Designing a minibinder against dipeptidyl aminopeptidase BI

The target, from Bergeyella porcorum dipeptidyl aminopeptidase BI: MVFHEEDDTFDVNVFKSKSLEYIFISSSSTVSDEQRFIPSENVLAEWKIVQPRTKDLEYSVEHFEDEFYIITNADKATNFKIVKTKVSNPGIENWKDVIPHQKEVLLEGFEIFKNYLVLEERRG

The starting binder, 86 residues long: GILIIRLSKDGKLEISALSDNQELNPPEIEGPYEVEISPNGDVTISAKSSKSPEAIVEVIFAFARQTGIELDDEDRKQLLEILKKL

The two are predicted to dock like this:
Amino acid sequence: MVFHEEDDTFDVNVFKSKSLEYIFISSSSTVSDEQRFIPSENVLAEWKIVQPRTKDLEYSVEHFEDEFYIITNADKATNFKIVKTKVSNPGIENWKDVIPHQKEVLLEGFEIFKNYLVLEERRG
Amino acid sequence: GILIIRLSKDGKLEISALSDNQELNPPEIEGPYEVEISPNGDVTISAKSSKSPEAIVEVIFAFARQTGIELDDEDRKQLLEILKKL
Repeated sequence: MVFHEEDDTFDVNVFKSKSLEYIFISSSSTVSDEQRFIPSENVLAEWKIVQPRTKDLEYSVEHFEDEFYIITNADKATNFKIVKTKVSNPGIENWKDVIPHQKEVLLEGFEIFKNYLVLEERRG
Repeated sequence: GILIIRLSKDGKLEISALSDNQELNPPEIEGPYEVEISPNGDVTISAKSSKSPEAIVEVIFAFARQTGIELDDEDRKQLLEILKKL
């Protein structure tokens, strides 16, 4: 399969989810993200977009079971939050908070495991 | 439920459980720990950075047992590796 990013202000990366069930293409700029996915078992599938790129919307996706977990600055979460959504309907209208935004805490990353979630944070 | 493990760049570690019906009994663990109960009923135990990674893993396992979250030997190895990088 072939994907071409036509906007040269966006950097493109390809990766598999930690679960290995999905292949992602991430298009990133300093102020916007757009991630696309296909099932790892079907590399000829059409790429689906999680959420279309929008100015000032940043997000990064991880997969666990039947859901995507997304670190994002959506809803004015300038220090980021973690939301989840179903893989079948992953757009922002279905995002539900898991780790809420905190004014004093910058959420820098996360890693998901079967029974626990590890968050990387910076206070101040 | 699921455990939430918060790692701070200043070396502080906090552990909580995300659940609607978790019991609010902190584990019986010796040492300088801070215990907080959030408005949603989660219990957070803060360990000081001076504890060994092995001791912190035992705190995590004790808290998991009290909240009904099952952790296994693979979880122990992964948590130990994460903590040793701090």

The site centres on a target strand running from Tyr116 to Arg123. The binder's first strand pairs with it through backbone hydrogen bonds, while its second helix rests against target Phe113 and Tyr116. All structures here are computed, and every outcome is inferred from them without any measurement.

Each mutant is built on and compared with the working design, the best so far. Residues belong to the binder unless marked as the target's.

Q: What does Arg6Tyr + Ile82Met do to the starting design?

A: It is predicted to destabilize the complex. Arg6 lies against target Leu119 and forms a salt bridge with target Glu121, while Ile82 touches target Phe113. Tyrosine cannot keep that charge pair, a plausible cost, but the mutant cannot be placed reliably on the target.

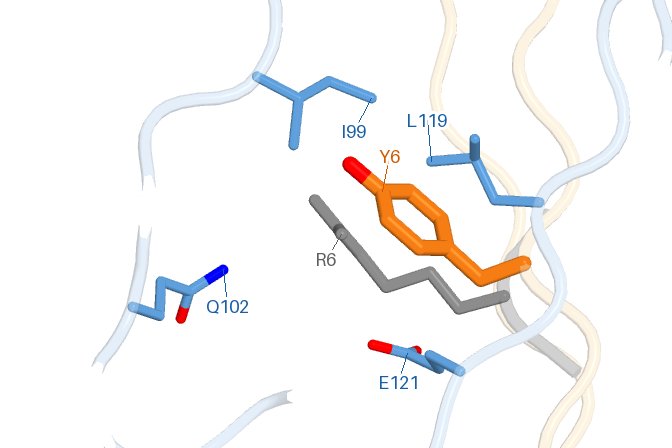
Arg6Tyr near target Leu119 and Glu121, with the old side chain gray, the new one orange and target residues blue. These views use one predicted model apiece and draw its polar contacts as dashes; the text follows the consensus of the predictions, so the two can differ.

Q: How does Gly1Phe + Lys9Ser + Glu81Arg fare?

A: It is predicted to stabilize the complex and becomes the working design. Where glycine has no lasting contact, Phe1 meets a largely hydrophobic target patch including Ile112 and Leu117. Ser9 gives up a salt bridge to target Glu108 but removes a positive charge beside target Arg122, and Arg81 pairs with target Glu111. Any of the three may contribute.

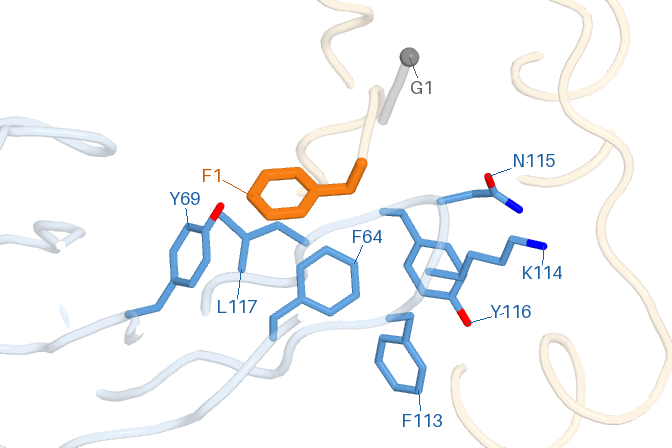
Gly1Phe near target Phe64, Tyr69 and Leu117, with the old binder laid onto the new pose.

Q: What about Phe1His + Ser8Glu + Leu79Tyr?

A: Strong destabilization is predicted. The original residues touch the hydrophobic patch, target Arg123 and target Tyr116, respectively. Polar histidine may suit the patch poorly, though no trustworthy pose emerges to show it.

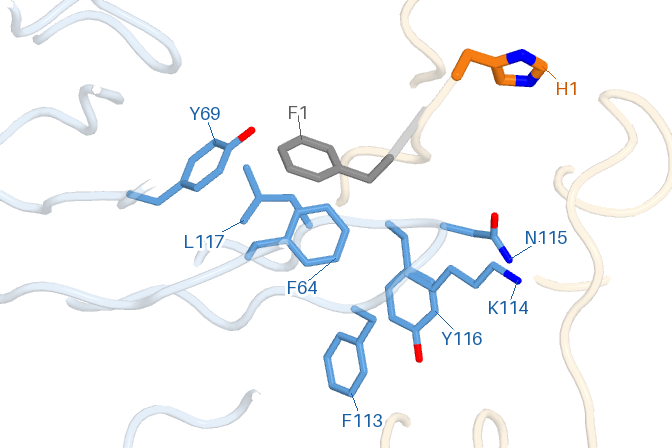
Phe1His near target Tyr69 and Leu117, with the mutant laid onto the earlier pose.

Q: What does Ser8Tyr do alone?

A: It is predicted to stabilize the complex, and we keep it. Serine, on the first strand, touches only target Arg123. Tyrosine retains that contact and also lies against target Glu121 and hydrogen bonds to it, so its reach and hydroxyl group probably explain the gain.

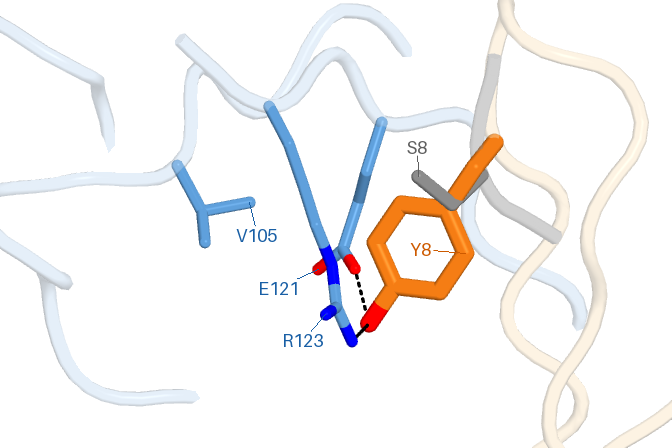
Ser8Tyr beside target Glu121 and Arg123.

Q: Where does Phe1Tyr + Arg6Tyr + Asp75Leu lead?

A: The complex is predicted to be greatly destabilized. With no dependable pose, we can only infer the costs: a hydroxyl enters the hydrophobic patch, position 6 loses the charge that pairs with target Glu121, and leucine cannot replace Asp75's hydrogen bond to target Tyr116.

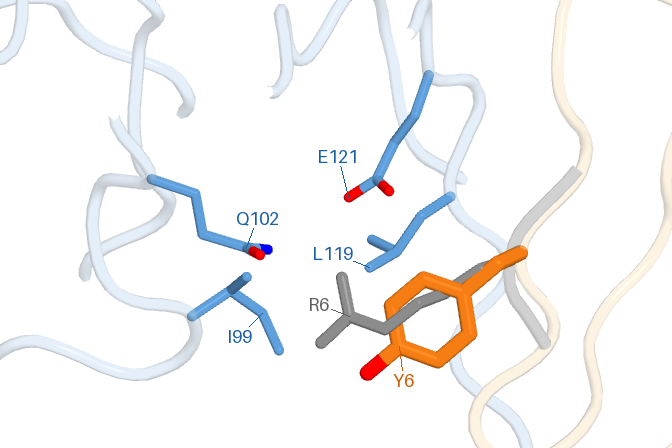
Arg6Tyr near target Ile99, Leu119 and Glu121.

Q: What follows from Leu7Glu + Gln78Asp + Leu79Glu?

A: This mutant is predicted to destabilize the complex. Glu7 preserves the strand pairing but loses leucine's contact with target Val118. Asp78 adds a contact with target Tyr116, Glu79 hydrogen bonds to that tyrosine, and salt bridges appear elsewhere to target Lys114. Putting charges in place of two interface leucines may outweigh these gains.

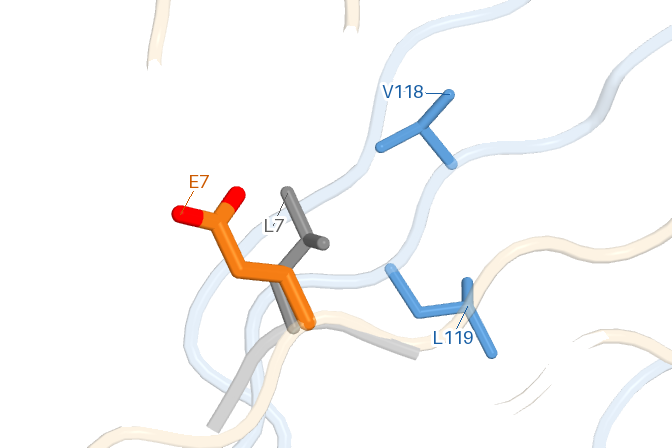
Leu7Glu beside target Val118 and Leu119.

Q: And Ile2Asn + Leu3Met + Ala62Ile?

A: Together they are predicted to stabilize the complex, and all are carried forward. Ile2 only grazes target Asn115, whereas Asn2 makes a backbone hydrogen bond with it, perhaps securing the end of the paired strand. Met3 keeps leucine's contacts, and Ile62, in the first helix, stays off the interface. Their separate effects are unknown.

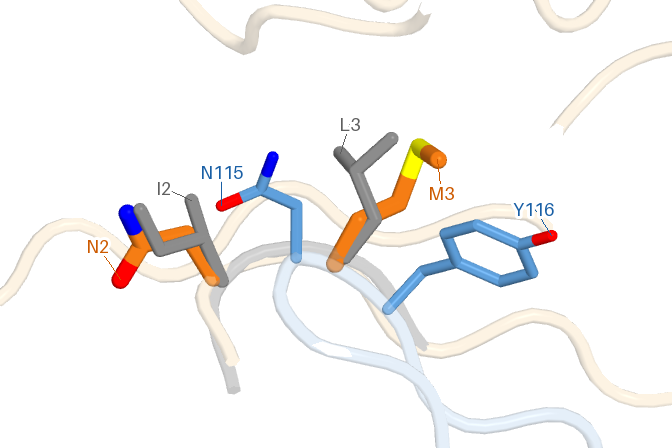
Leu3Met and Ile2Asn beside target Asn115 and Tyr116.

Q: What would you expect of Glu70Ile + Leu79Phe?

A: The pair is predicted to destabilize the complex severely. Position 70 keeps its backbone hydrogen bond to target Asn115, and position 79 still meets target Tyr116. Phe1 shifts from target Val98 and Asn115 toward target Tyr69, but the contacts offer no clear cause.

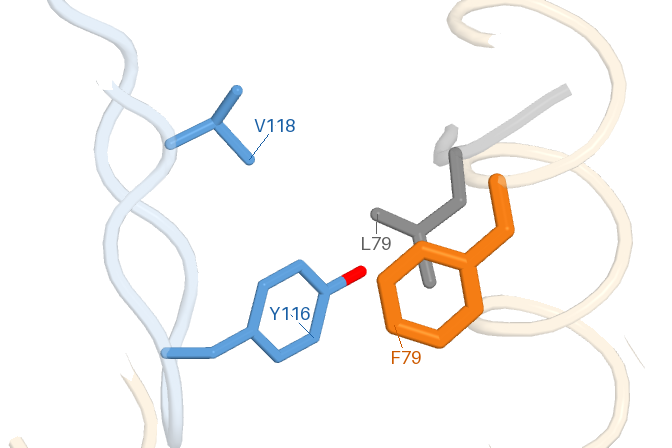
Leu79Phe beside target Tyr116 and Val118.

Q: How does Ser50Asn + Gln78Asp compare?

A: It stabilizes the modelled complex and becomes the working design. Loop position 50 has no lasting target contact, and position 78 touches target Phe113 either way. Elsewhere, Asp10 gains a salt bridge to target Arg123, so the benefit may be indirect. Gln78Asp also appears in a rejected mutant above, which shows why a group's result cannot be assigned to each member.

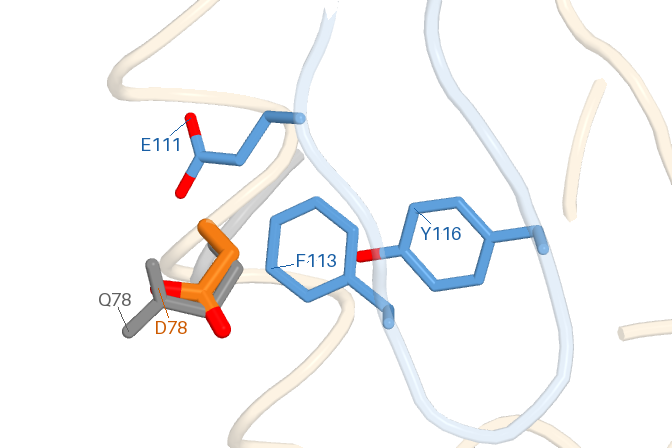
Gln78Asp near target Glu111, Phe113 and Tyr116.

Q: What happens with Glu28Gly + Ile69Val + Leu83Phe?

A: The prediction is a large destabilization. Positions 28 and 83 remain off the interface, and position 69 still just brushes target Asn115. The contacts do not explain this, though a looser loop or a crowded helix could disturb the binder's fold.

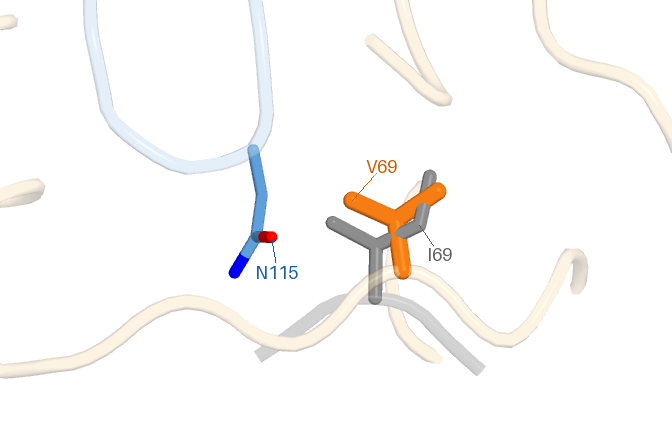
Ile69Val near target Asn115.

Q: What of Ile29Val + Gly41Asn + Lys51Arg?

A: These are predicted to destabilize the complex strongly. None holds a target contact before or after. Target Arg123 trades its salt bridge with Asp10 for one with Glu14, which hardly accounts for so large an effect.

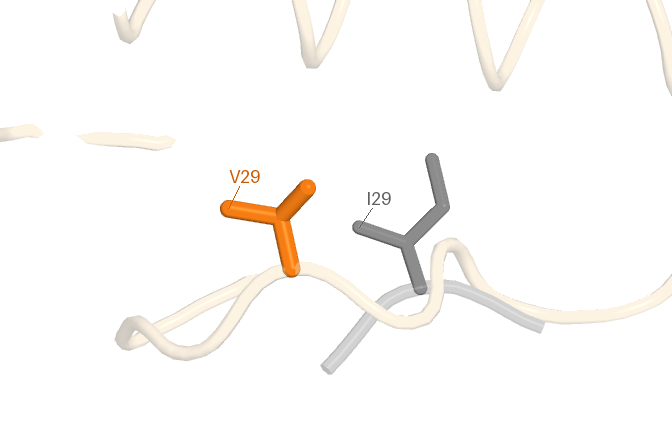
Ile29Val, with the old binder laid onto the new pose.

Q: What does Lys12Glu + Ile29Val bring?

A: It sharply destabilizes the computed complex. On the second strand, Lys12 sits close to the like charge of target Arg123, and Glu12 turns that into a salt bridge. Position 29 stays off the target. This attractive local chemistry leaves the outcome unexplained.

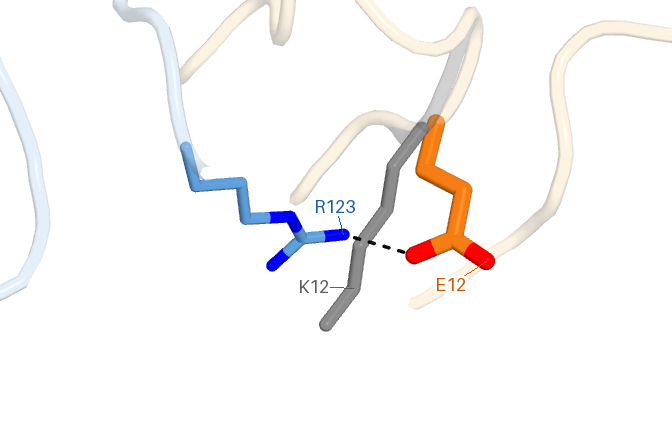
Lys12Glu beside target Arg123.

Q: And in the combination Lys12Glu + Glu28Gly + Lys85Arg?

A: Again, strong destabilization is predicted. Glu12 pairs with target Arg123, and position 85, previously without a partner, pairs with target Glu120. Added salt bridges evidently guarantee nothing. Lys12Glu and Glu28Gly each recur in rejected mutants, but neither is tested alone.

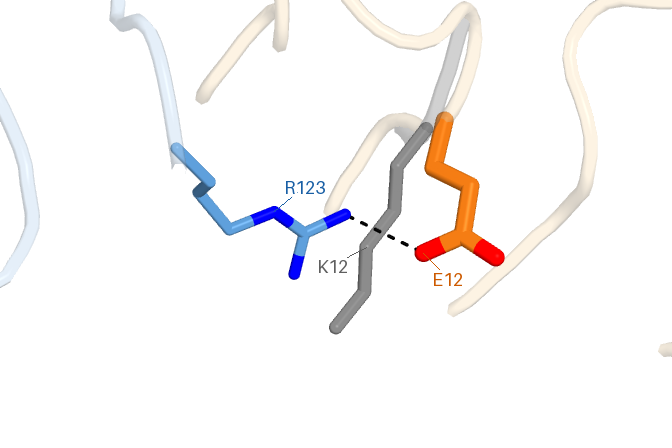
Lys12Glu with target Arg123.

Q: What is the effect of Ala47Phe?

A: Predicted stability is about the same, and the working design stays as it is. Neither side chain at this fourth-strand position engages the target, and the extra bulk seems tolerated.

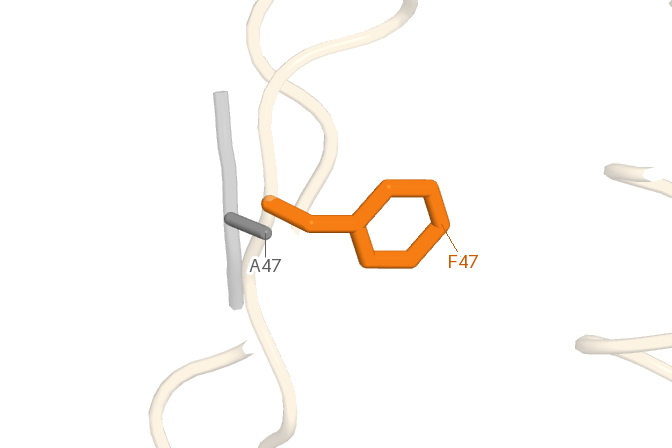
Ala47Phe in the binder.

Q: How about Ser19Thr + Gln22Glu + Ser46Thr?

A: The trio is predicted to destabilize the complex greatly. These are chemically modest changes outside the interface, and the contacts supply no explanation.

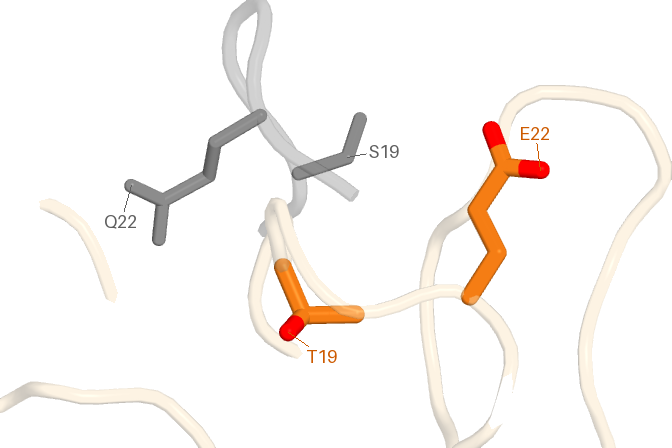
Ser19Thr and Gln22Glu, with the old binder laid onto the new pose.

Q: What does Asp42Ile do by itself?

A: It is predicted to destabilize the complex. Neither residue has a lasting target contact, so the effect is presumably indirect, perhaps through the fourth strand where it sits. Among the shifts elsewhere, Glu14 again replaces Asp10 in pairing with target Arg123.

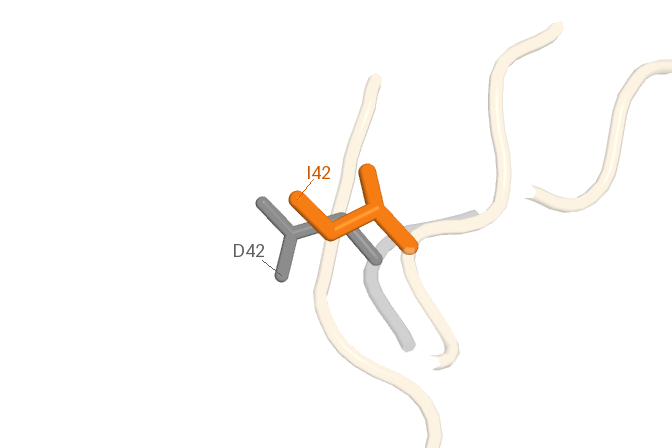
Asp42Ile in the binder.

Q: Where does Leu18Lys + Glu30Val + Leu83Phe take us?

A: It heavily destabilizes the modelled complex. The mutated positions stay off the target, yet Asn2 and Met3 lose their backbone hydrogen bonds to target Asn115. Changes within the binder may be fraying the end of the paired strand.

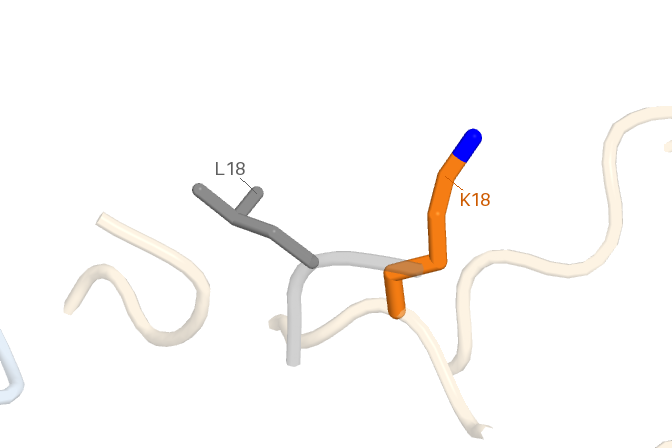
Leu18Lys in the binder.

Q: What comes of Phe1Arg + Asp78Gln + Arg81Glu?

A: The complex is predicted to be strongly destabilized. Arg1 leaves the hydrophobic patch and only skims target Asn115, and Glu81 loses the salt bridge to target Glu111. Gln78 still touches target Phe113. This fits the earlier gain with Phe1 and Arg81, without separating their roles.

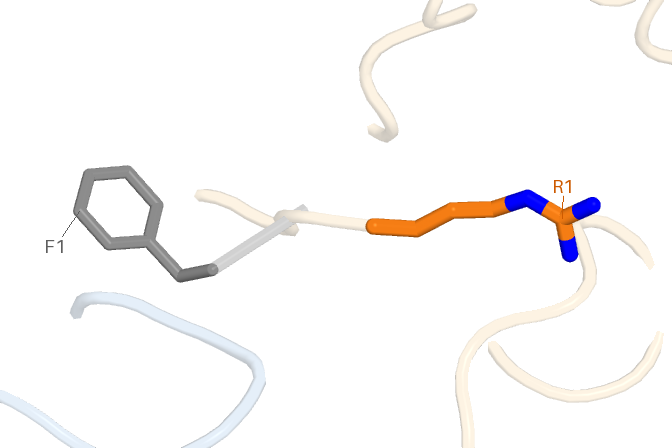
Phe1Arg, with the old binder laid onto the new pose.

Q: How does Leu7Ala + Ser9Pro + Leu79Ile turn out?

A: It is predicted to destabilize the complex by a wide margin. Ala7 no longer reaches target Val118, and Pro9, lacking an amide hydrogen, loses the backbone bond to target Glu121. Ile79 still meets target Tyr116, so the losses along the strand are the likelier causes.

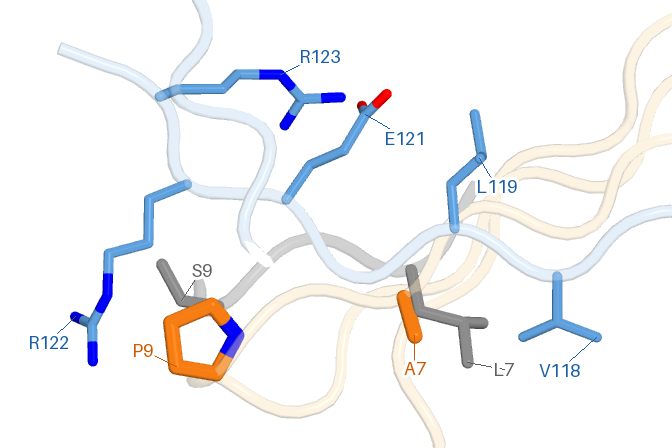
Leu7Ala and Ser9Pro near target Val118, Glu121 and Arg122.

The best design overall carries Gly1Phe + Ile2Asn + Leu3Met + Ser8Tyr + Lys9Ser + Ser50Asn + Ala62Ile + Gln78Asp + Glu81Arg. It has a confidently modelled interface and is predicted to form a far more stable complex than the starting binder.

Its sequence: FNMIIRLYSDGKLEISALSDNQELNPPEIEGPYEVEISPNGDVTISAKSNKSPEAIVEVIFIFARQTGIELDDEDRKDLLRILKKL

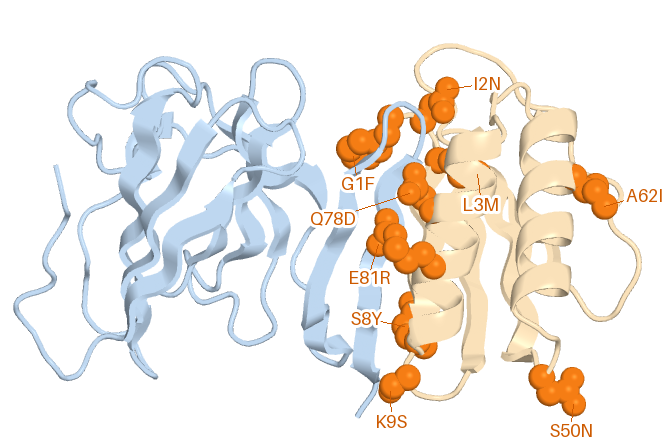
The final complex, with the target pale blue, the binder pale orange and side chains that differ from the start as orange spheres.

For this target, the predictions favor a binder whose backbone, from position 2 to 9, pairs with target Asn115, Leu117, Leu119 and Glu121. Along that stretch they favor phenylalanine at 1 for the hydrophobic patch, nonpolar side chains at 3, 4, 5 and 7 against target Tyr116, Val118 and Leu119, and arginine at 6 and tyrosine at 8 for target Glu121. Only Tyr8 has its benefit isolated. On the second helix, the favored design sets Asp75 and Leu79 against target Tyr116, Asp78 and Ile82 against target Phe113, and Arg81 opposite target Glu111.

The predictions disfavor mutants with more polar residues at 1, tyrosine at 6, a charged or very small residue at 7, proline at 9 or a replacement for Leu79, although all this evidence comes from combined mutations. They also caution against trusting an added salt bridge, or assuming that a position away from the target is free to change.